The target was a plasmid stabilization protein from Candidatus Gottesmanbacteria, possibly a single domain of it. Its binding site combined helices, a strand and loops, and the binder was a 120-residue nanobody.

Target sequence: MKQIVFSTSFRKAYRERIVLHPHLVKLFRKKFKIFKSKDQVELYIHALGGRMTGQSAFFLDYDLRLVFKETKNSYIFIDIGTHPQVYQ

Starting nanobody: QVQLQESGGGLVQAGGSLRLSCAASGSISNIFLVGWYRQAPGKEREQVAGILKDGITGYADSVKGRFTISRDNDTVYLQMNSLKPEDTAVYYCAARQPSLRRRFGSTQYWGQGTQVTVSS

On the target, the site included helical His23, Leu24 and Val41, Phe59 on the strand, and loop residues Tyr44, His46, Asp61 to Leu64, and Thr82. Numbering runs sequentially along each chain, not by an antibody scheme. All structures and binding effects here were computed, not measured. Each design mutated the parent, meaning the best nanobody up to that point, and was compared with it.

## Design 1: Gly58 to Ala

In terms of predicted binding, Gly58 to Ala was an improvement over the parent. This CDR2 glycine had only grazed target Val41 and Tyr44, whereas alanine rested against both, suggesting that its methyl group filled a small hydrophobic gap. The binder's Arg96 also gained a salt bridge to target Asp61. This design became the parent.

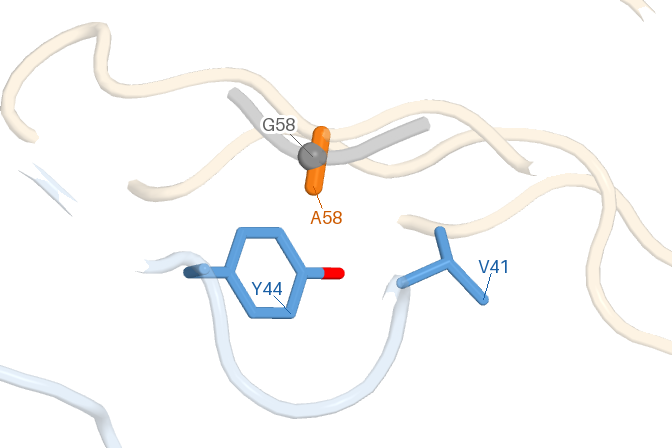
Gly58 to Ala beside target Val41 and Tyr44, with the old residue in gray, the new in orange and target residues in blue. Here and below, any dashes link polar atoms that lie close in one sampled model; the text follows the consensus of the predictions, so the two can differ.

## Design 2: Ile56 to Val

The binding outlook for Ile56 to Val was likely neutral. In CDR2, isoleucine lay against target His46, and valine reached both His46 and Tyr44. Either branched hydrophobic side chain apparently suited these rings. The parent kept Ile56.

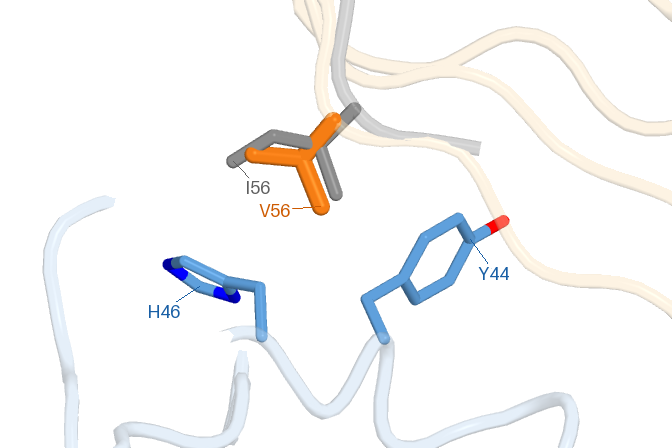
Ile56 to Val beside target Tyr44 and His46.

## Design 3: Gly50 to Thr, Leu52 to Pro, Arg102 to Tyr

With Gly50 to Thr, Leu52 to Pro and Arg102 to Tyr, the predicted interaction was greatly weakened, and the nanobody could not be placed reliably. In the parent's CDR2, Gly50 had skimmed target Tyr44 while Leu52 leaned on Tyr44 and Phe59. In CDR3, Arg102 had brushed target His23. Threonine may have crowded the interface, or proline distorted the backbone, but the effects could not be separated. None was kept.

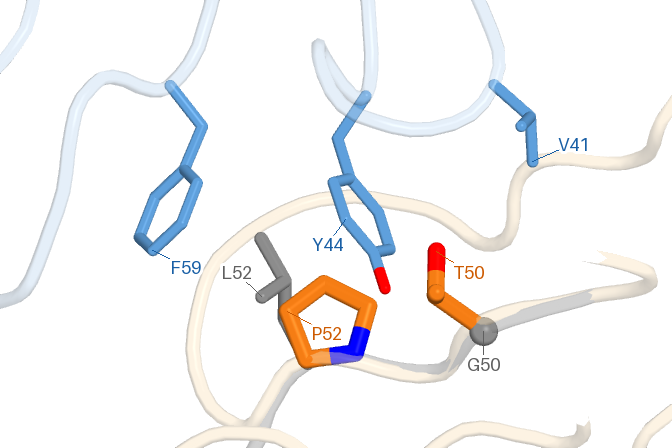
Leu52 to Pro and Gly50 to Thr, overlaid on the parent's pose, with target Val41, Tyr44 and Phe59.

## Design 4: Leu33 to Gln

For computed binding, Leu33 to Gln was a step forward. This CDR1 leucine had contacted target Tyr44 and Phe59, while glutamine retained only Tyr44, and the salt bridge from binder Arg96 to target Asp61 disappeared. The contacts did not explain the gain, although a polar amide might suit a partly exposed spot beside a tyrosine. Gln33 was carried forward.

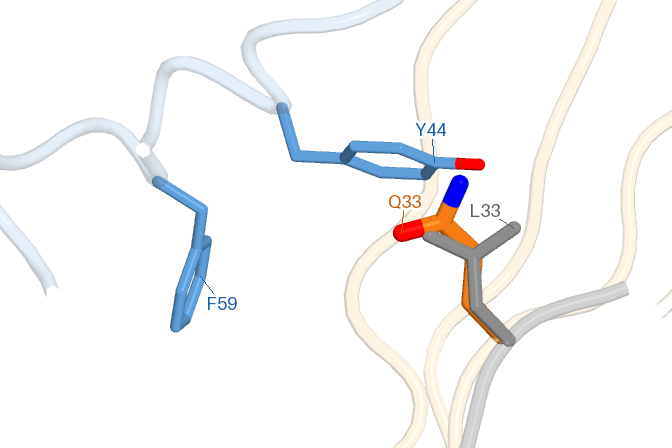
Leu33 to Gln beside target Tyr44 and Phe59.

## Design 5: Gln33 to Tyr, Val34 to Tyr, Ile56 to Trp

For Gln33 to Tyr, Val34 to Tyr and Ile56 to Trp, the predicted outlook was strongly negative, with no dependable binding orientation. Gln33 had sat against target Tyr44, its CDR1 neighbor Val34 had lightly touched that ring, and Ile56 had met target His46. Adding three bulky aromatics plausibly overfilled this region or disturbed the nanobody's fold. The parent was unchanged.

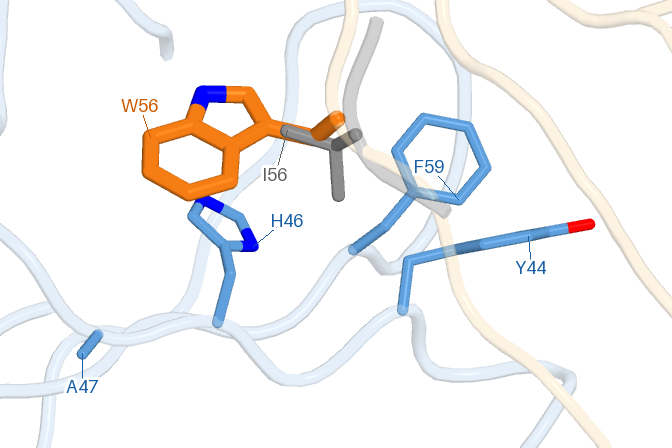
Ile56 to Trp with target Tyr44, His46, Ala47 and Phe59.

## Design 6: Leu52 to Met

In the Leu52 to Met variant, the modelled interaction was weakened. Both residues lay against target Tyr44 and Phe59, so the contact partners did not account for the loss. Branched leucine may have fitted these rings more snugly than flexible methionine. Leu52 stayed.

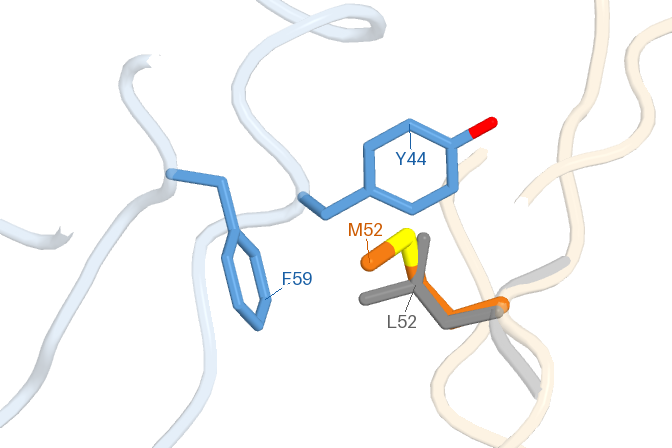
Leu52 to Met beside target Tyr44 and Phe59.

## Design 7: Phe32 to Ile

In terms of predicted binding, Phe32 to Ile was a large step backward. This CDR1 position contacted target Tyr62 before and after the mutation. A flat phenyl ring probably complemented the tyrosine in a way that a shorter, branched side chain could not. Phe32 was retained.

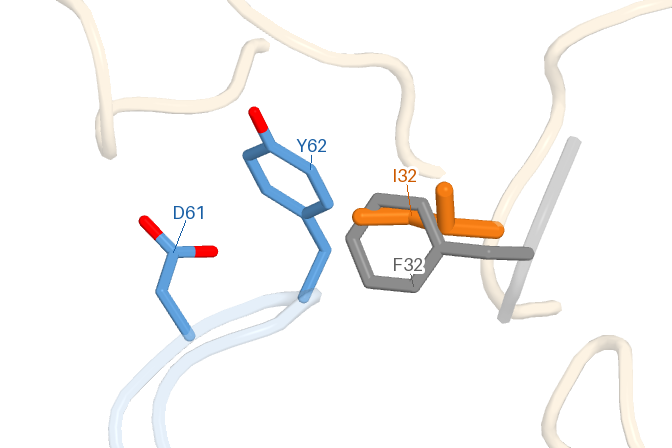
Phe32 to Ile beside target Asp61 and Tyr62.

## Design 8: Gly50 to Arg, Arg102 to Phe, Phe104 to Gly

The computed outlook for Gly50 to Arg, Arg102 to Phe and Phe104 to Gly was very poor, and no trustworthy complex emerged. Gly50 had been close to target Tyr44, and Arg102 had rested on target His23. Phe104, in CDR3, had nestled among target Leu24, Asp63, Leu64 and Thr82. Removing that ring likely cost a hydrophobic anchor, though this design also shared changes at positions 50 and 102 with Design 3. It was set aside.

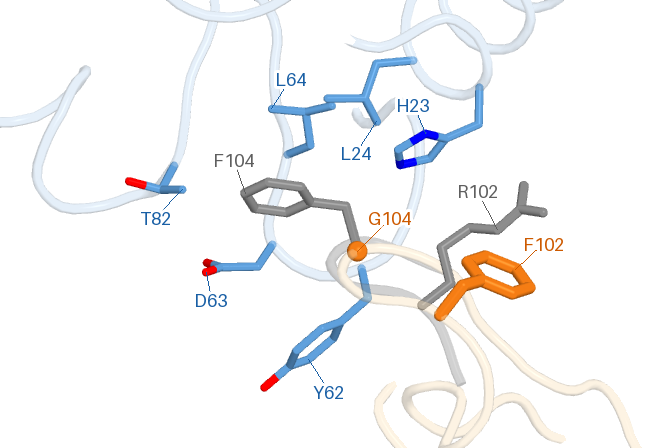
Phe104 to Gly and Arg102 to Phe, overlaid on the parent's pose, with target His23, Leu24, Tyr62, Asp63, Leu64 and Thr82.

## Design 9: Phe32 to Trp, Gly105 to Glu, Ser106 to Pro

With Phe32 to Trp, Gly105 to Glu and Ser106 to Pro, the interaction was predicted to weaken. Tryptophan kept target Tyr62 and added Asp61. In CDR3, Gly105 had skirted those same residues, but glutamate only grazed target Lys30. Proline, which cannot donate a hydrogen bond, lost the one Ser106 had made to target Asp61.

Elsewhere, binder Ile56 reached target Phe59, and binder Arg102 formed a salt bridge with target Asp61. However, binder Gln47 lost its hydrogen bond to target Tyr44, and binder Phe104 left target Leu24 and Leu64. The interface seemed to have shifted, with no single mutation identifiable as the cause. The parent stood.

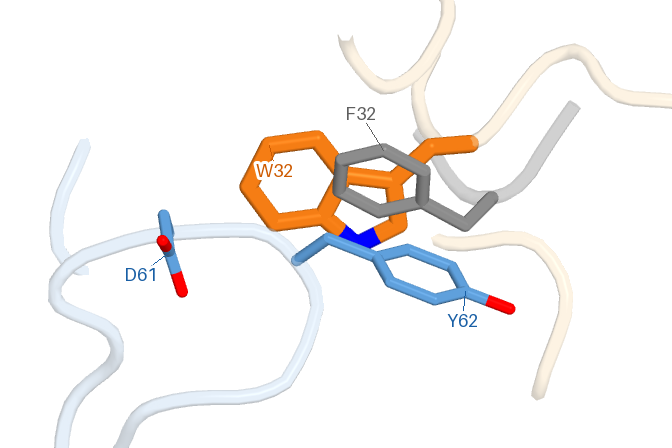
Phe32 to Trp beside target Asp61 and Tyr62.

## Design 10: Lys53 to Arg, Arg96 to Lys, Gly105 to Leu

In predicted binding, Lys53 to Arg, Arg96 to Lys and Gly105 to Leu together improved on the parent. CDR2 position 53 made no lasting contact with either side chain. In CDR3, Arg96 had also lacked a partner, but lysine formed a salt bridge with target Asp61, despite approaching the positive charge of target Lys31. Leu105 kept glycine's light contacts with target Asp61 and Tyr62 and extended them to Leu27.

Binder Phe32 now met target Asp61, and binder Ser106 gained a backbone hydrogen bond to it. The backbones of binder Phe104 and target Tyr62 also became hydrogen bonded. A better seated CDR3 was a plausible explanation, though no mutation could be credited alone. All three entered the parent.

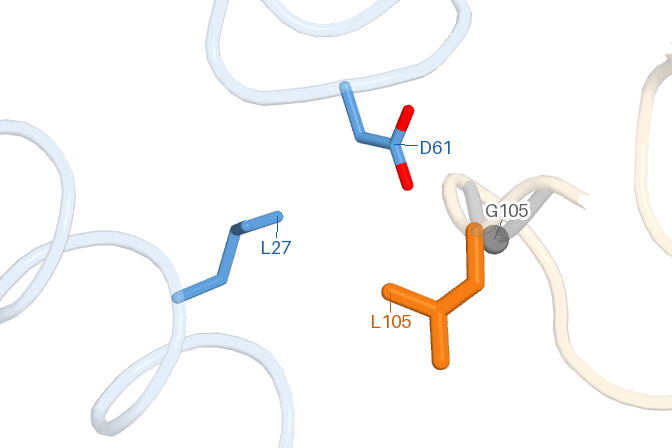
Gly105 to Leu beside target Leu27 and Asp61.

## Design 11: Leu100 to Pro

The binding outlook for Leu100 to Pro was predicted to be neutral. Neither residue engaged the target consistently, and this part of CDR3 apparently tolerated proline's backbone constraint. Leu100 remained.

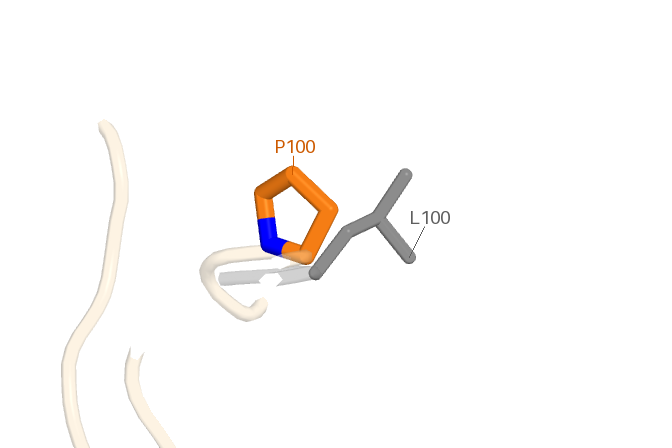
Leu100 to Pro, with no target residue near enough to show.

## Design 12: Arg101 to Leu

In the Arg101 to Leu variant, the computed interaction was weaker. Neither side chain at this CDR3 position held a target contact, but binder Phe32 lost touch with target Asp61. Arginine may have helped indirectly, through loop shape or attraction to the acidic site. It was retained.

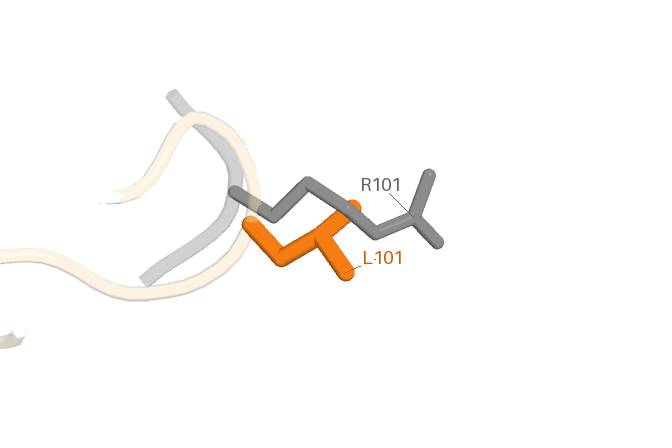
Arg101 to Leu, with no target residue in drawing range.

## Design 13: Gln33 to Leu

For predicted binding, Gln33 to Leu was a step backward. Leucine kept target Tyr44 and regained Phe59, while binder Phe32 traded target Asp61 for Phe59. Binder Lys96 moved away from target Lys31 but lost its salt bridge to Asp61. That loss could not be the whole explanation, since glutamine had been favored in Design 4 without such a bridge. Gln33 stayed, preferred in both backgrounds despite its narrower hydrophobic contact.

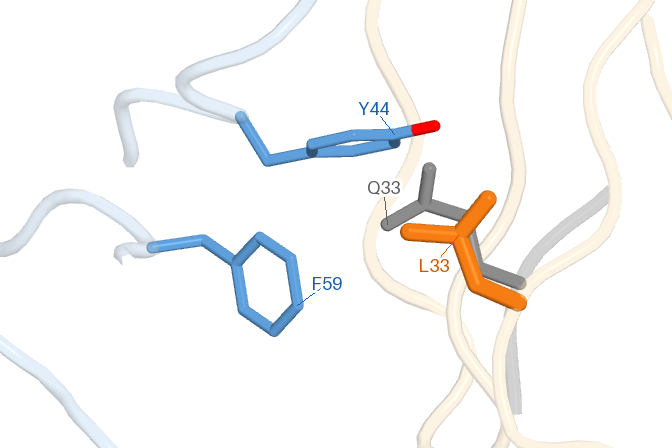
Gln33 to Leu beside target Tyr44 and Phe59.

## Design 14: Ile28 to Thr, Arg101 to Leu, Gln108 to Glu

The outlook for Ile28 to Thr, Arg101 to Leu and Gln108 to Glu was likely negative for binding. These positions, the first in CDR1 and the others in CDR3, had no stable target contact before or after. Binder Phe32 again lost target Asp61, and binder Lys96 drew away from target Lys31. Given Design 12, Arg101 to Leu may have been enough to cause the decline. None was adopted.

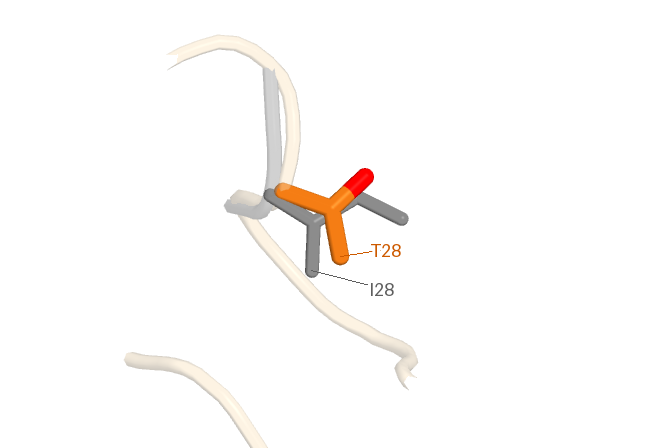
Ile28 to Thr, with no target residue close enough to show.

## Design 15: Gln97 to Val

In the Gln97 to Val variant, the predicted interaction was preserved. Neither residue at this CDR3 position engaged the target steadily, which probably made the polarity change unimportant. The parent kept Gln97.

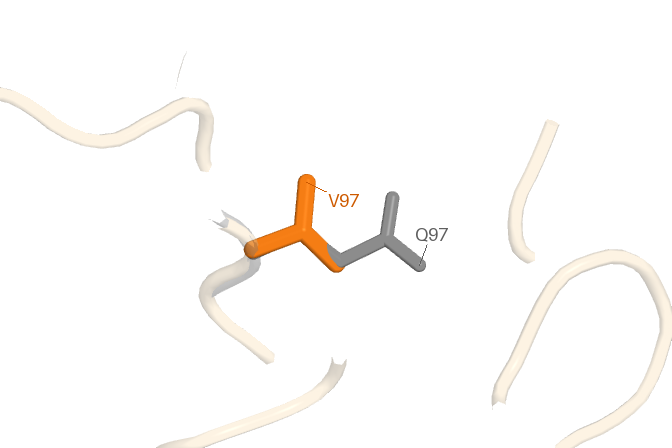
Gln97 to Val, with no target residue nearby to draw.

## Design 16: Tyr59 to Ile

In modelled binding, Tyr59 to Ile was neither a gain nor a loss. Both side chains at this CDR2 position only brushed target Val41, and a new contact between binder Ala60 and that valine brought no evident benefit. The binder kept Tyr59.

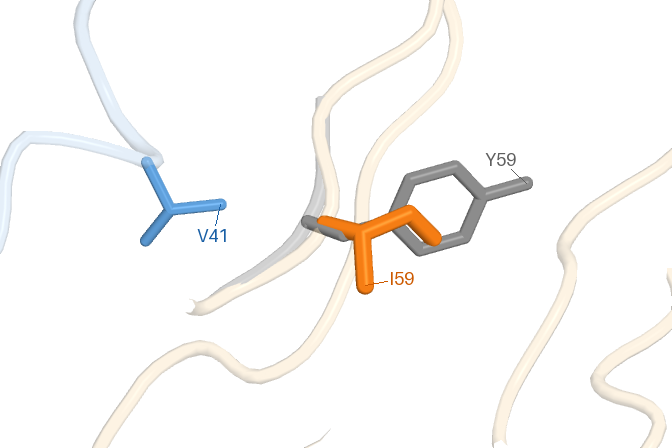
Tyr59 to Ile beside target Val41.

## The final design

Design 10 was the best overall, carrying Leu33 to Gln, Lys53 to Arg, Gly58 to Ala, Arg96 to Lys and Gly105 to Leu. It was predicted to bind far better than the starting nanobody, with a confidently modelled interface.

Final sequence: QVQLQESGGGLVQAGGSLRLSCAASGSISNIFQVGWYRQAPGKEREQVAGILRDGITAYADSVKGRFTISRDNDTVYLQMNSLKPEDTAVYYCAAKQPSLRRRFLSTQYWGQGTQVTVSS

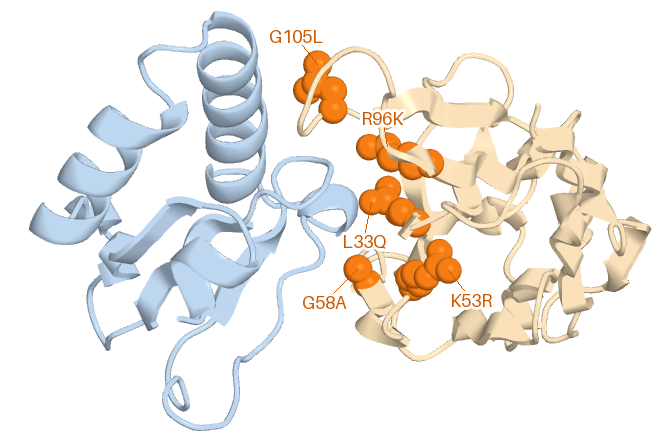
The final complex, with the target in pale blue, the binder in pale orange and side chains that differ from the start as orange spheres.

## What the predictions favored

Around target Val41, Tyr44, His46 and Phe59, the predictions favored modestly sized binder side chains: Ala58, Leu52, Ile or Val at 56, and polar Gln33. Framework Gln47 added a hydrogen bond to target Tyr44.

Across the rest of the site, they favored binder Phe32 against target Tyr62, alongside Pro98. The best design also set Phe104 among target Leu24, Leu64 and Thr82, rested Arg102 on target His23, and met target Asp61 with a positive charge from Lys96 and hydrogen bonds from Ser106. None of these last four positions was tested alone. Binder Arg101 was worth keeping despite lacking a direct contact.

The predictions argued against Ile at 32, Leu at 33 or 101, and Met at 52. Combinations that added bulk near target Tyr44, removed binder Phe104, or put proline at 52 or 106 also fared poorly, although the individual causes remained unresolved.